Target, a response regulatory domain-containing protein from Methylobacterium: MTDARPPLAGLHVLLVEDDYVVAMELERWLRAAGARVIGPAARVEQALGLIGPRVPDAAVLDINLDVGLGGTVYPLADRLDALGVPYLFVTGDVRVARLPGYGAKPRIEKPVQEAELVAGLRRLLAAATVP

Starting design, a 66-residue minibinder: MSEIEELEEFFRDYVENLARAYDDPRFRAIYGGPETAEERRRDSERKVRRYRRWFDRRLERIRRRQ

The two are predicted to dock like this:
């Protein structure tokens, strides 16, 4: 009965999402799956401040070209890469999926559904060589 | 219920949740929301249109897989 545990039990997940309604849903789903949420953070600067005292186990990063972010996510993604923190993108625009230097990172297309989020994080963490 | 009907319900839930979010103190603390009722209406309309575009793209993908 190895599947009886919540699928993300005990993990700290950083959540960065500029739409509060979407962020509330993602947070609710992460918590229902057993995770603890760092955030939500609406902007990269807020997210960077949250990482300082505590390193997340994984991160969910929204890329939102509708507001003209122009590479705003890069400093955060670079920081997470430097810390060895696996992350995935959530995006409403397929063009963002081709970010230079980030093409191999996993993506979930908006609107996000609960099963996609949980499965995506499980795959992400398995690929990060969690034994 | 069809996958399309399920997504339509999800969209309606988004619209309802957005209307309530503007009165949520956590929203204002983290996101710095619109200051007037008119700004709120314009922000809401923009967000709903954006969400509609994502919804429509998802539906096309589902129909192609079906």
């Amino acid at each position: 009965m190895t599947d009886a545990r919540p699928p993300l039990a005990g993990l700290h997940v950083l959540l960065v999402e500029d739409d509060y309604v979407v962020a509330m849903e993602l947070e609710r789903w992460l918590r229902a799956a057993g995770a603890r949420v760092i955030g939500p953070a609406a902007r990269v600067e807020q997210a960077l401040g949250l990482i300082g005292p505590r390193v997340p186990d994984a991160a969910v990063l929204d890329i939102n070209l509708d507001v003209g972010l122009g590479g705003t996510v890069y400093p955060l993604a670079d920081r997470l890469d430097a810390l060895g923190v696996p992350y995935l993108f959530v995006t409403g625009d397929v063009r963002v999926a081709r970010l230079p230097g980030y093409g191999a990172k996993p993506r979930i297309e908006k609107p996000v559904q609960e099963a996609e989020l949980v499965a995506g994080l499980r795959r992400l963490l398995a690929a990060a060589t969690v034994p | 219920m069809s996958e399309i009907e399920e997504l339509e319900e999800f969209f309606r839930d988004y619209v309802e949740n957005l209307a309530r979010a503007y009165d949520d103190p956590r929203f204002r603390a983290i996101y710095g929301g619109p200051e007037t009722a008119e700004e709120r209406r314009r922000d809401s309309e923009r967000k709903v249109r954006r969400y509609r575009r994502w919804f429509d793209r998802r539906l096309e993908r589902i129909r192609r897989r079906q």

The site centred on the target's acidic Glu17, Asp18 and Asp19 and the helix beginning with Tyr20 and Val21, and extended to Gly92 and the stretch from Glu109 to Glu116. The binder's first two helices met mainly the Tyr20 side, while its third reached toward target Pro111. All structures and binding outcomes here were predictions, with no experimental measurements behind them. Each trial changed the best design so far, called the template.

## Trial 1: Positions 18, 47 and 58

Versus the starting template, the Leu18Gly, Lys47Ala and Arg58Glu variant was predicted to be a far weaker binder. Leu18, in helix 1, had rested against target Val21. In helix 3, Lys47 had grazed target Asp19, and Arg58 had hydrogen-bonded to the backbone of target Glu109 and Pro111 and paired with Glu116. The variant could not be placed reliably, so its contacts offered no explanation, and it was dropped.

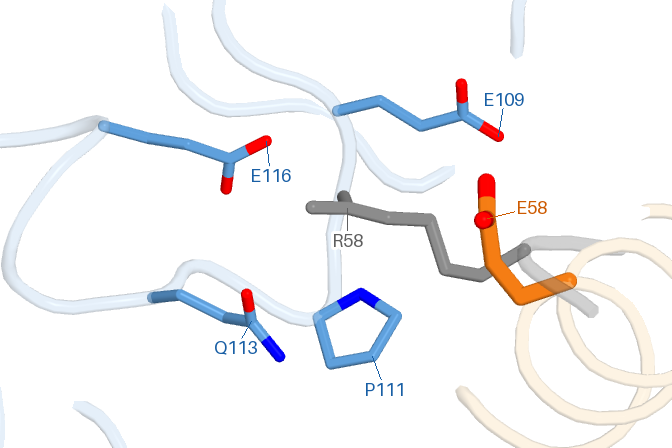
Arg58Glu, overlaid on the earlier pose near target Glu109, Pro111 and Glu116, with the old side chain gray, the new one orange and target residues blue. Dashes in these pictures mark polar contacts in a single prediction; the text follows the consensus of the predictions, so the two can differ.

## Trial 2: Positions 27 and 54

Predicted binding after Phe27Val and Trp54Gln was worse than the template's. Val27, in helix 2, still met target Tyr20. Gln54, in helix 3, kept the contacts with target Gly92 and Lys110 and added Pro111. Both changes removed aromatic rings, so the same partners may have been covered less fully. Neither was kept.

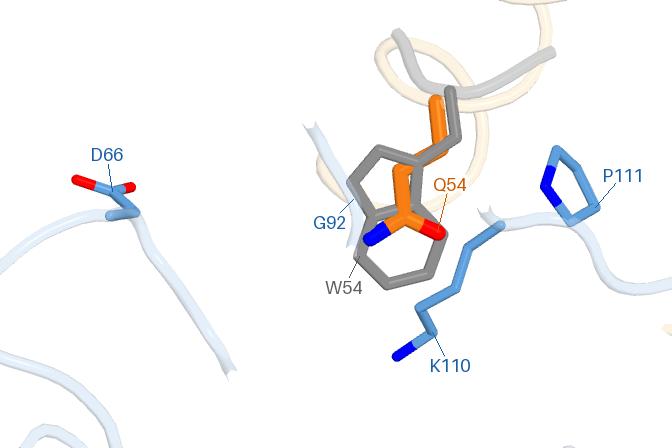
Trp54Gln beside target Gly92, Lys110 and Pro111.

## Trial 3: Positions 26 and 61

With Arg26Leu and Arg61Lys, the binder was modelled to hold the target more loosely. Leucine in helix 2 could not continue Arg26's salt bridge to target Glu27, whereas Lys61 preserved the one to target Glu109. Binder Tyr31 also lost its hydrogen bond to target Glu17, and binder Arg50 its bridge to target Asp19. These polar losses probably outweighed small packing gains along helix 1, and the template stayed.

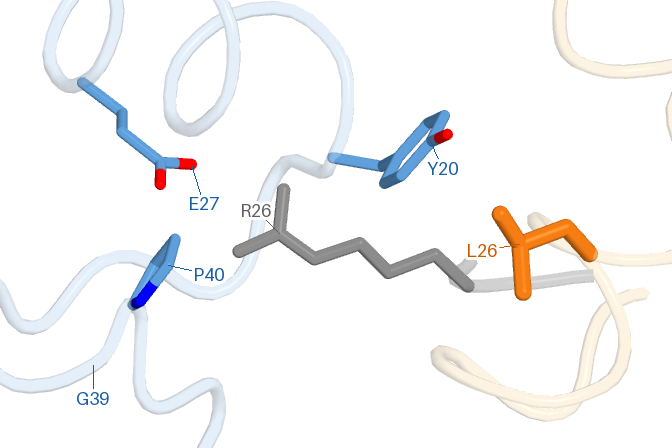
Arg26Leu near target Tyr20 and Glu27.

## Trial 4: Positions 10 and 54

Phe10Leu and Trp54Tyr raised the predicted affinity. Position 10, in helix 1, moved its contact from target Pro111 to Gln113, while Tyr54 lay against target Gly92 and Lys110 as tryptophan had. Binder Tyr14 gained target Val22, and binder Asn17 lost target Val21. The smaller side chains may have let the helices settle better, though neither could be credited alone. This variant became the template.

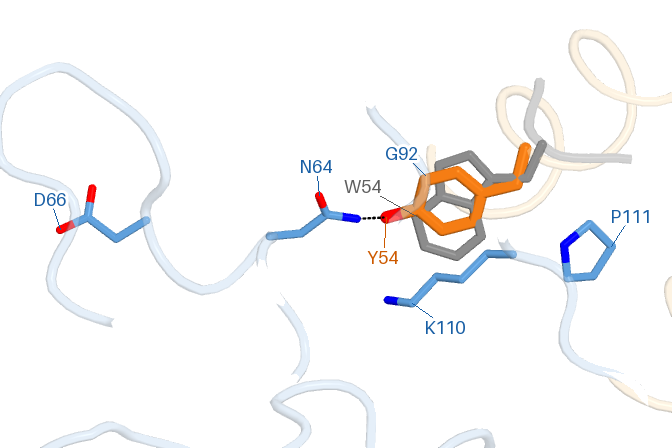
Trp54Tyr beside target Gly92, Lys110 and Pro111.

## Trial 5: Positions 6 and 14

The variant carrying Glu6Thr and Tyr14His, both in helix 1, was probably a weaker binder than the template. Glu6 had hydrogen-bonded to target Gln113, which the shorter threonine only brushed. Tyr14 had hydrogen-bonded to target Asp19 and nestled against Asp19, Val21 and Val22. Histidine traded all this for a hydrogen bond to target Glu25, apparently a poor exchange. Both changes were discarded.

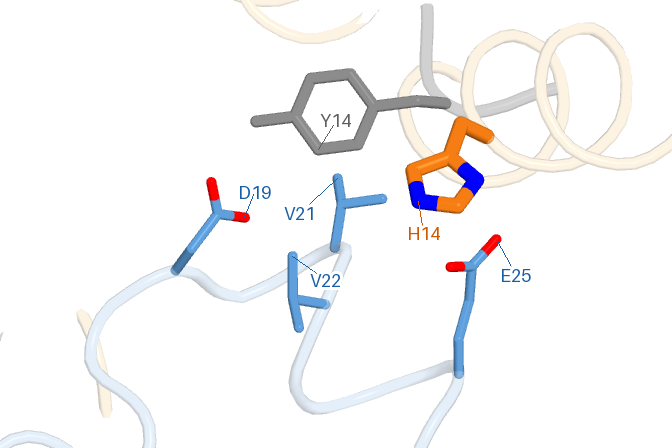
Tyr14His among target Asp19, Val21, Val22 and Glu25.

## Trial 6: Positions 31, 54 and 58

Computed binding after Tyr31His, Tyr54Trp and Arg58Phe was far worse than the template's. Tyr31, in helix 2, had hydrogen-bonded to the backbone of target Glu17 while touching Asp18, Tyr20 and Ala42. The shorter histidine bonded to the backbone of target Asp18 instead, plausibly a poorer anchor. Trp54 kept the same partners, and Phe58 leaned on target Pro111 without arginine's hydrogen bonds. None was carried forward.

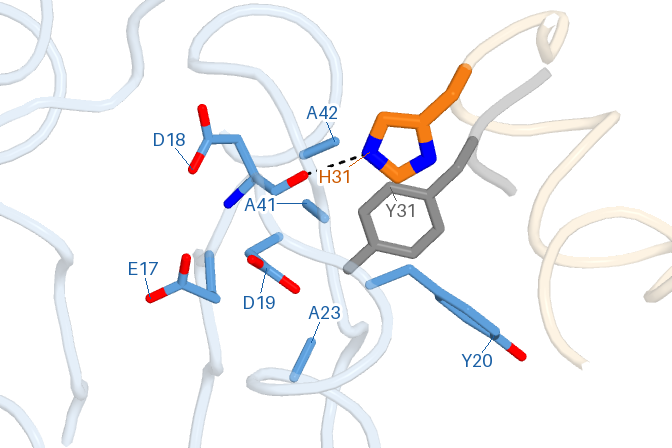
Tyr31His among target Glu17, Asp18, Tyr20 and Ala42.

## Trial 7: Positions 41, 55 and 58

With Arg41Glu, Phe55Leu and Arg58Glu, all in helix 3, the binder was predicted to bind about as well as the template. Position 41 had no lasting target contact in either form. Leu55 sat more firmly on target Pro111, while Glu58 gave up the backbone hydrogen bonds to target Glu109 and Pro111. Either these effects cancelled or both were small. Arg58Glu was thus tolerable here, suggesting that it did not explain trial 1 by itself. The template was retained.

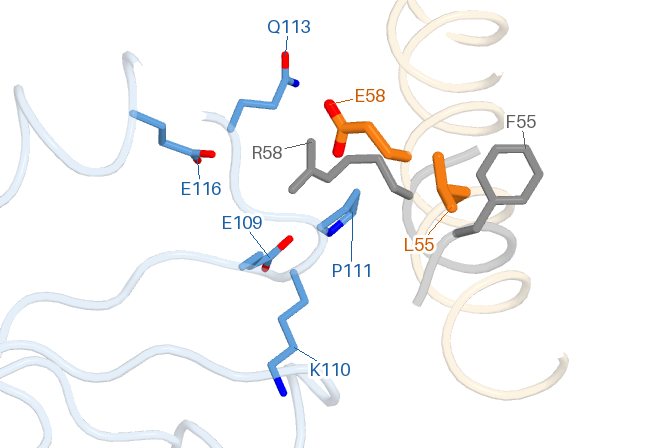
Arg58Glu and Phe55Leu near target Glu109, Pro111 and Glu116.

## Trial 8: Positions 14 and 44

Tyr14Phe and Ser44Ala lowered the predicted affinity. Position 44, in helix 3, made no stable target contact before or after, which pointed toward position 14. Without the hydroxyl, Phe14 could not hydrogen-bond to target Asp19 and kept only Val21 as a partner. Binder Ile30 also lost its backbone hydrogen bond to target Gln46. Extra packing from helix 3 apparently did not compensate, and the variant was dropped.

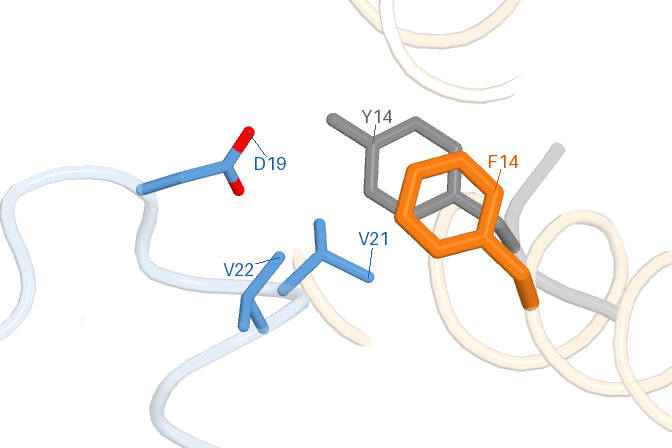
Tyr14Phe beside target Asp19, Val21 and Val22.

## Trial 9: Positions 26 and 31

Versus the template, the Arg26Met and Tyr31Arg variant was expected to be a much weaker binder. Neither new side chain engaged the target, so the bridge to target Glu27 and all of Tyr31's contacts disappeared. Binder Asp24 also let go of target Tyr20. Arginine might seem suited to an acidic patch, but position 31 appeared to need a flat ring with a well-placed hydroxyl. The template stood.

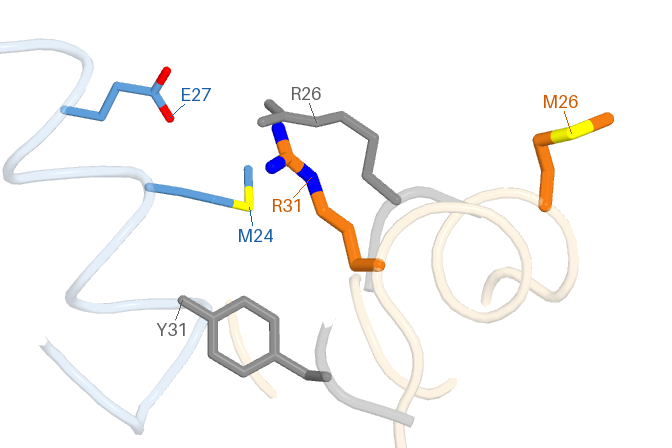
Tyr31Arg and Arg26Met near target Met24 and Glu27, with the old binder overlaid on the new pose.

## Trial 10: Positions 14 and 27

Modelled binding after Tyr14Phe and Phe27Pro fell far below the template's. Phe14 again lacked the bond to target Asp19 and only skimmed Val21 and Val22. Pro27 touched target Tyr20 and Met24, but proline lacks a backbone NH and may have distorted helix 2. Consistent with that, binder Asp24 lost target Tyr20 and binder Arg26 lost target Glu27. Neither change was kept.

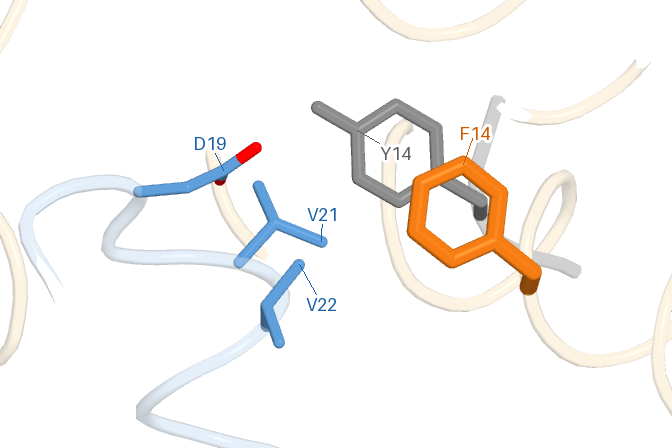
Tyr14Phe near target Asp19, Val21 and Val22.

## Trial 11: Positions 10, 28 and 55

With Leu10Arg, Arg28Lys and Phe55Ala, the binder was predicted to grip the target more tightly. Leu10 had simply rested on target Gln113. The long, positively charged arginine formed a salt bridge with target Glu25 and a hydrogen bond to the backbone of Val112. Position 28 stayed uninvolved, and position 55 only grazed target Pro111 either way. Arg10 was therefore the likeliest contributor, though it was not tested alone. All three changes entered the template.

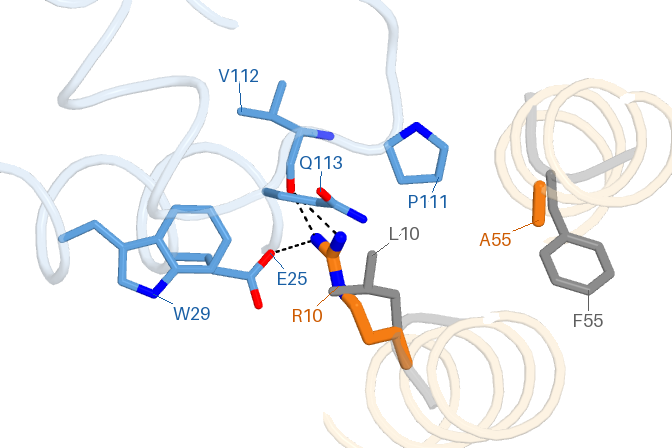
Leu10Arg and Phe55Ala near target Glu25, Pro111, Val112 and Gln113.

## Trial 12: Positions 10 and 24

Arg10Leu and Asp24Ile reduced the computed affinity. Leu10 lay against target Trp29 and Gln113 but surrendered the polar links to Glu25 and Val112. Ile24, in the loop after helix 1, still touched target Tyr20 but could not hydrogen-bond to it as aspartate had. Nonpolar contact seemed an inadequate substitute at one or both positions, and the template stayed.

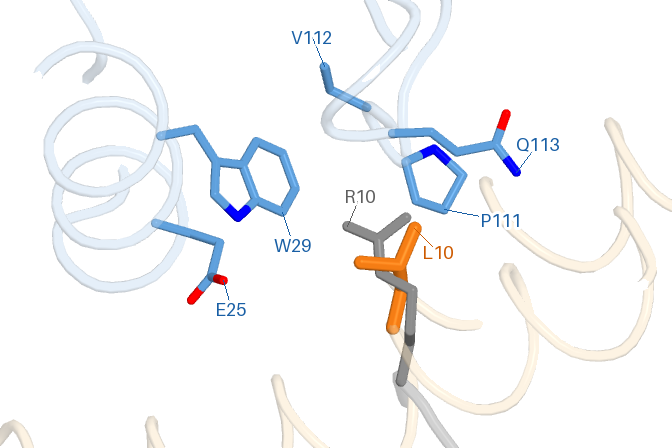
Arg10Leu among target Glu25, Trp29, Val112 and Gln113.

## Trial 13: Positions 21, 26 and 46

The Ala21Phe, Arg26Lys and Arg46Tyr variant was probably a weaker binder than the template. Phe21, in helix 1, added target Val21 to its contact with Tyr20. Lys26 kept target Tyr20 and the Glu27 bridge, lost Met24, and no longer sat near the like-charged target Arg31. Tyr46, in helix 3, just reached target Val67. These contacts did not clearly explain the result, and the variant was set aside.

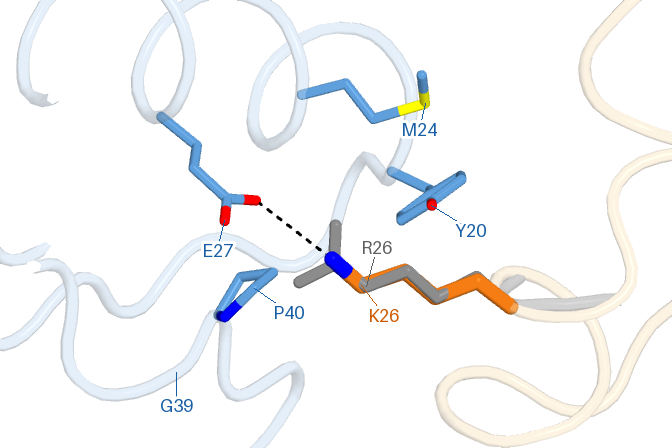
Arg26Lys beside target Tyr20, Met24 and Glu27.

## Trial 14: Positions 18 and 50

Predicted binding after Leu18Trp and Arg50Asn was poorer than the template's. Trp18 kept target Val21 and added Asp19. Arg50, in helix 3, had formed salt bridges with both target Asp18 and Asp19, whereas the short, neutral asparagine held on to neither. Losing that charge pairing was a plausible cause, although the bulky tryptophan could also have contributed. Both changes were dropped.

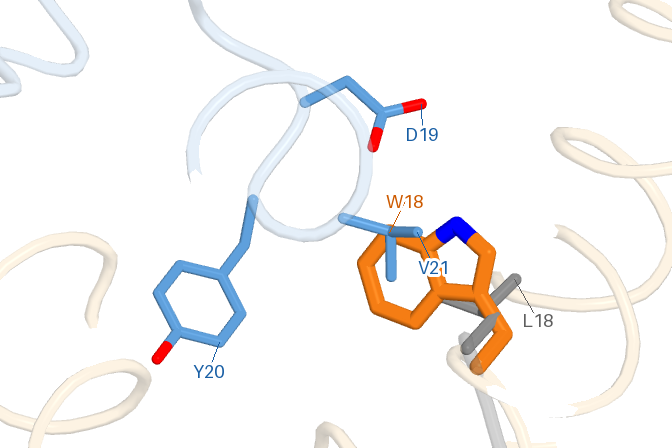
Leu18Trp beside target Asp19, Tyr20 and Val21.

## Trial 15: Positions 18, 46 and 61

With Leu18Ile, Arg46Asn and Arg61Tyr, the binder was expected to bind more loosely. Isoleucine, which branches closer to the backbone than leucine, scarcely reached target Val21. Tyr61 lost the salt bridge to target Glu109, and position 46 had no persistent contact in either form. Either the looser fit or the missing charge could have been responsible. The template was unchanged.

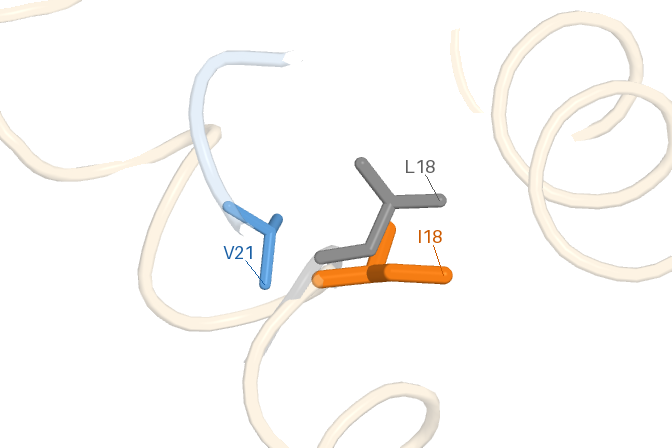
Leu18Ile beside target Val21.

## Trial 16: Positions 26 and 50

Arg26Val and Arg50His lowered the modelled affinity. Val26 retained target Tyr20 but lost Met24 and the bridge to Glu27. His50, shorter than arginine and usually neutral, engaged neither target Asp18 nor Asp19. Removing positive charge opposite these acidic groups was the likely cost, and neither change was adopted.

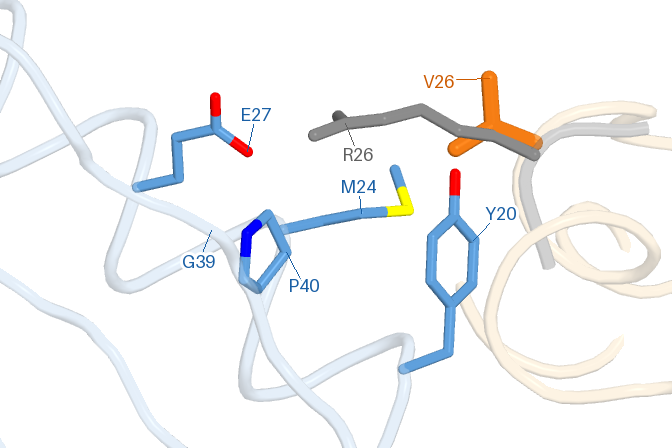
Arg26Val near target Tyr20, Met24 and Glu27.

## Trial 17: Positions 10, 24 and 31

Versus the template, the Arg10Tyr, Asp24Val and Tyr31Lys variant was predicted to be a far weaker binder. Tyr10 kept the backbone bond to target Val112 but lost the Glu25 bridge. Val24 and Lys31 had no lasting hold on the target, and the whole binder shifted, pulling its Tyr14 off target Asp19 and Val21. This again suggested that Tyr31 helped set the pose. The variant was discarded.

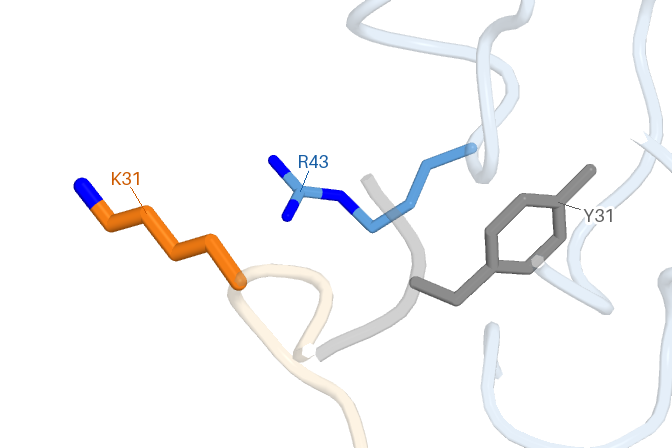
Tyr31Lys with target Arg43, the old binder overlaid on the new pose.

## The resulting design

The best design came from trial 11 and differed from the start by Phe10Arg, Arg28Lys, Trp54Tyr and Phe55Ala. Its predicted binding was far better than the starting design's, and its interface was modelled with confidence.

Final sequence: MSEIEELEERFRDYVENLARAYDDPRFKAIYGGPETAEERRRDSERKVRRYRRYADRRLERIRRRQ

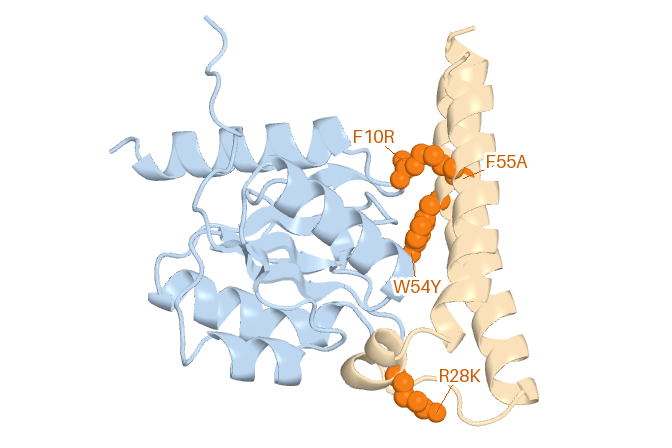
The final complex, with the target pale blue, the binder pale orange and side chains that differ from the start as orange spheres.

## What the predictions favored

Because changes came in groups, each positional preference was an inference. The predictions most clearly favored two binder tyrosines combining a packed ring with a hydrogen bond: Tyr31 at the backbone of target Glu17, and Tyr14 at target Asp19. Every variant replacing either had weaker predicted binding, and much weaker for Tyr31.

They also favored long, positive side chains facing the target's acids: Arg10 at Glu25, Arg26 at Glu27, Arg50 at Asp18 and Asp19, and Arg61 at Glu109. Binder Leu18 suited target Val21, binder Asp24 and Phe27 suited target Tyr20, and an aromatic residue at 54, tyrosine in the best design, covered target Gly92 and Lys110. Binder positions 28, 41, 55 and 58 appeared more forgiving.

The changes to avoid were replacing either anchoring tyrosine, putting glycine at 18 or proline at 27 within the helices, and trading the hydrogen bonds or salt bridges of binder positions 10, 24, 26 and 50 for packing alone.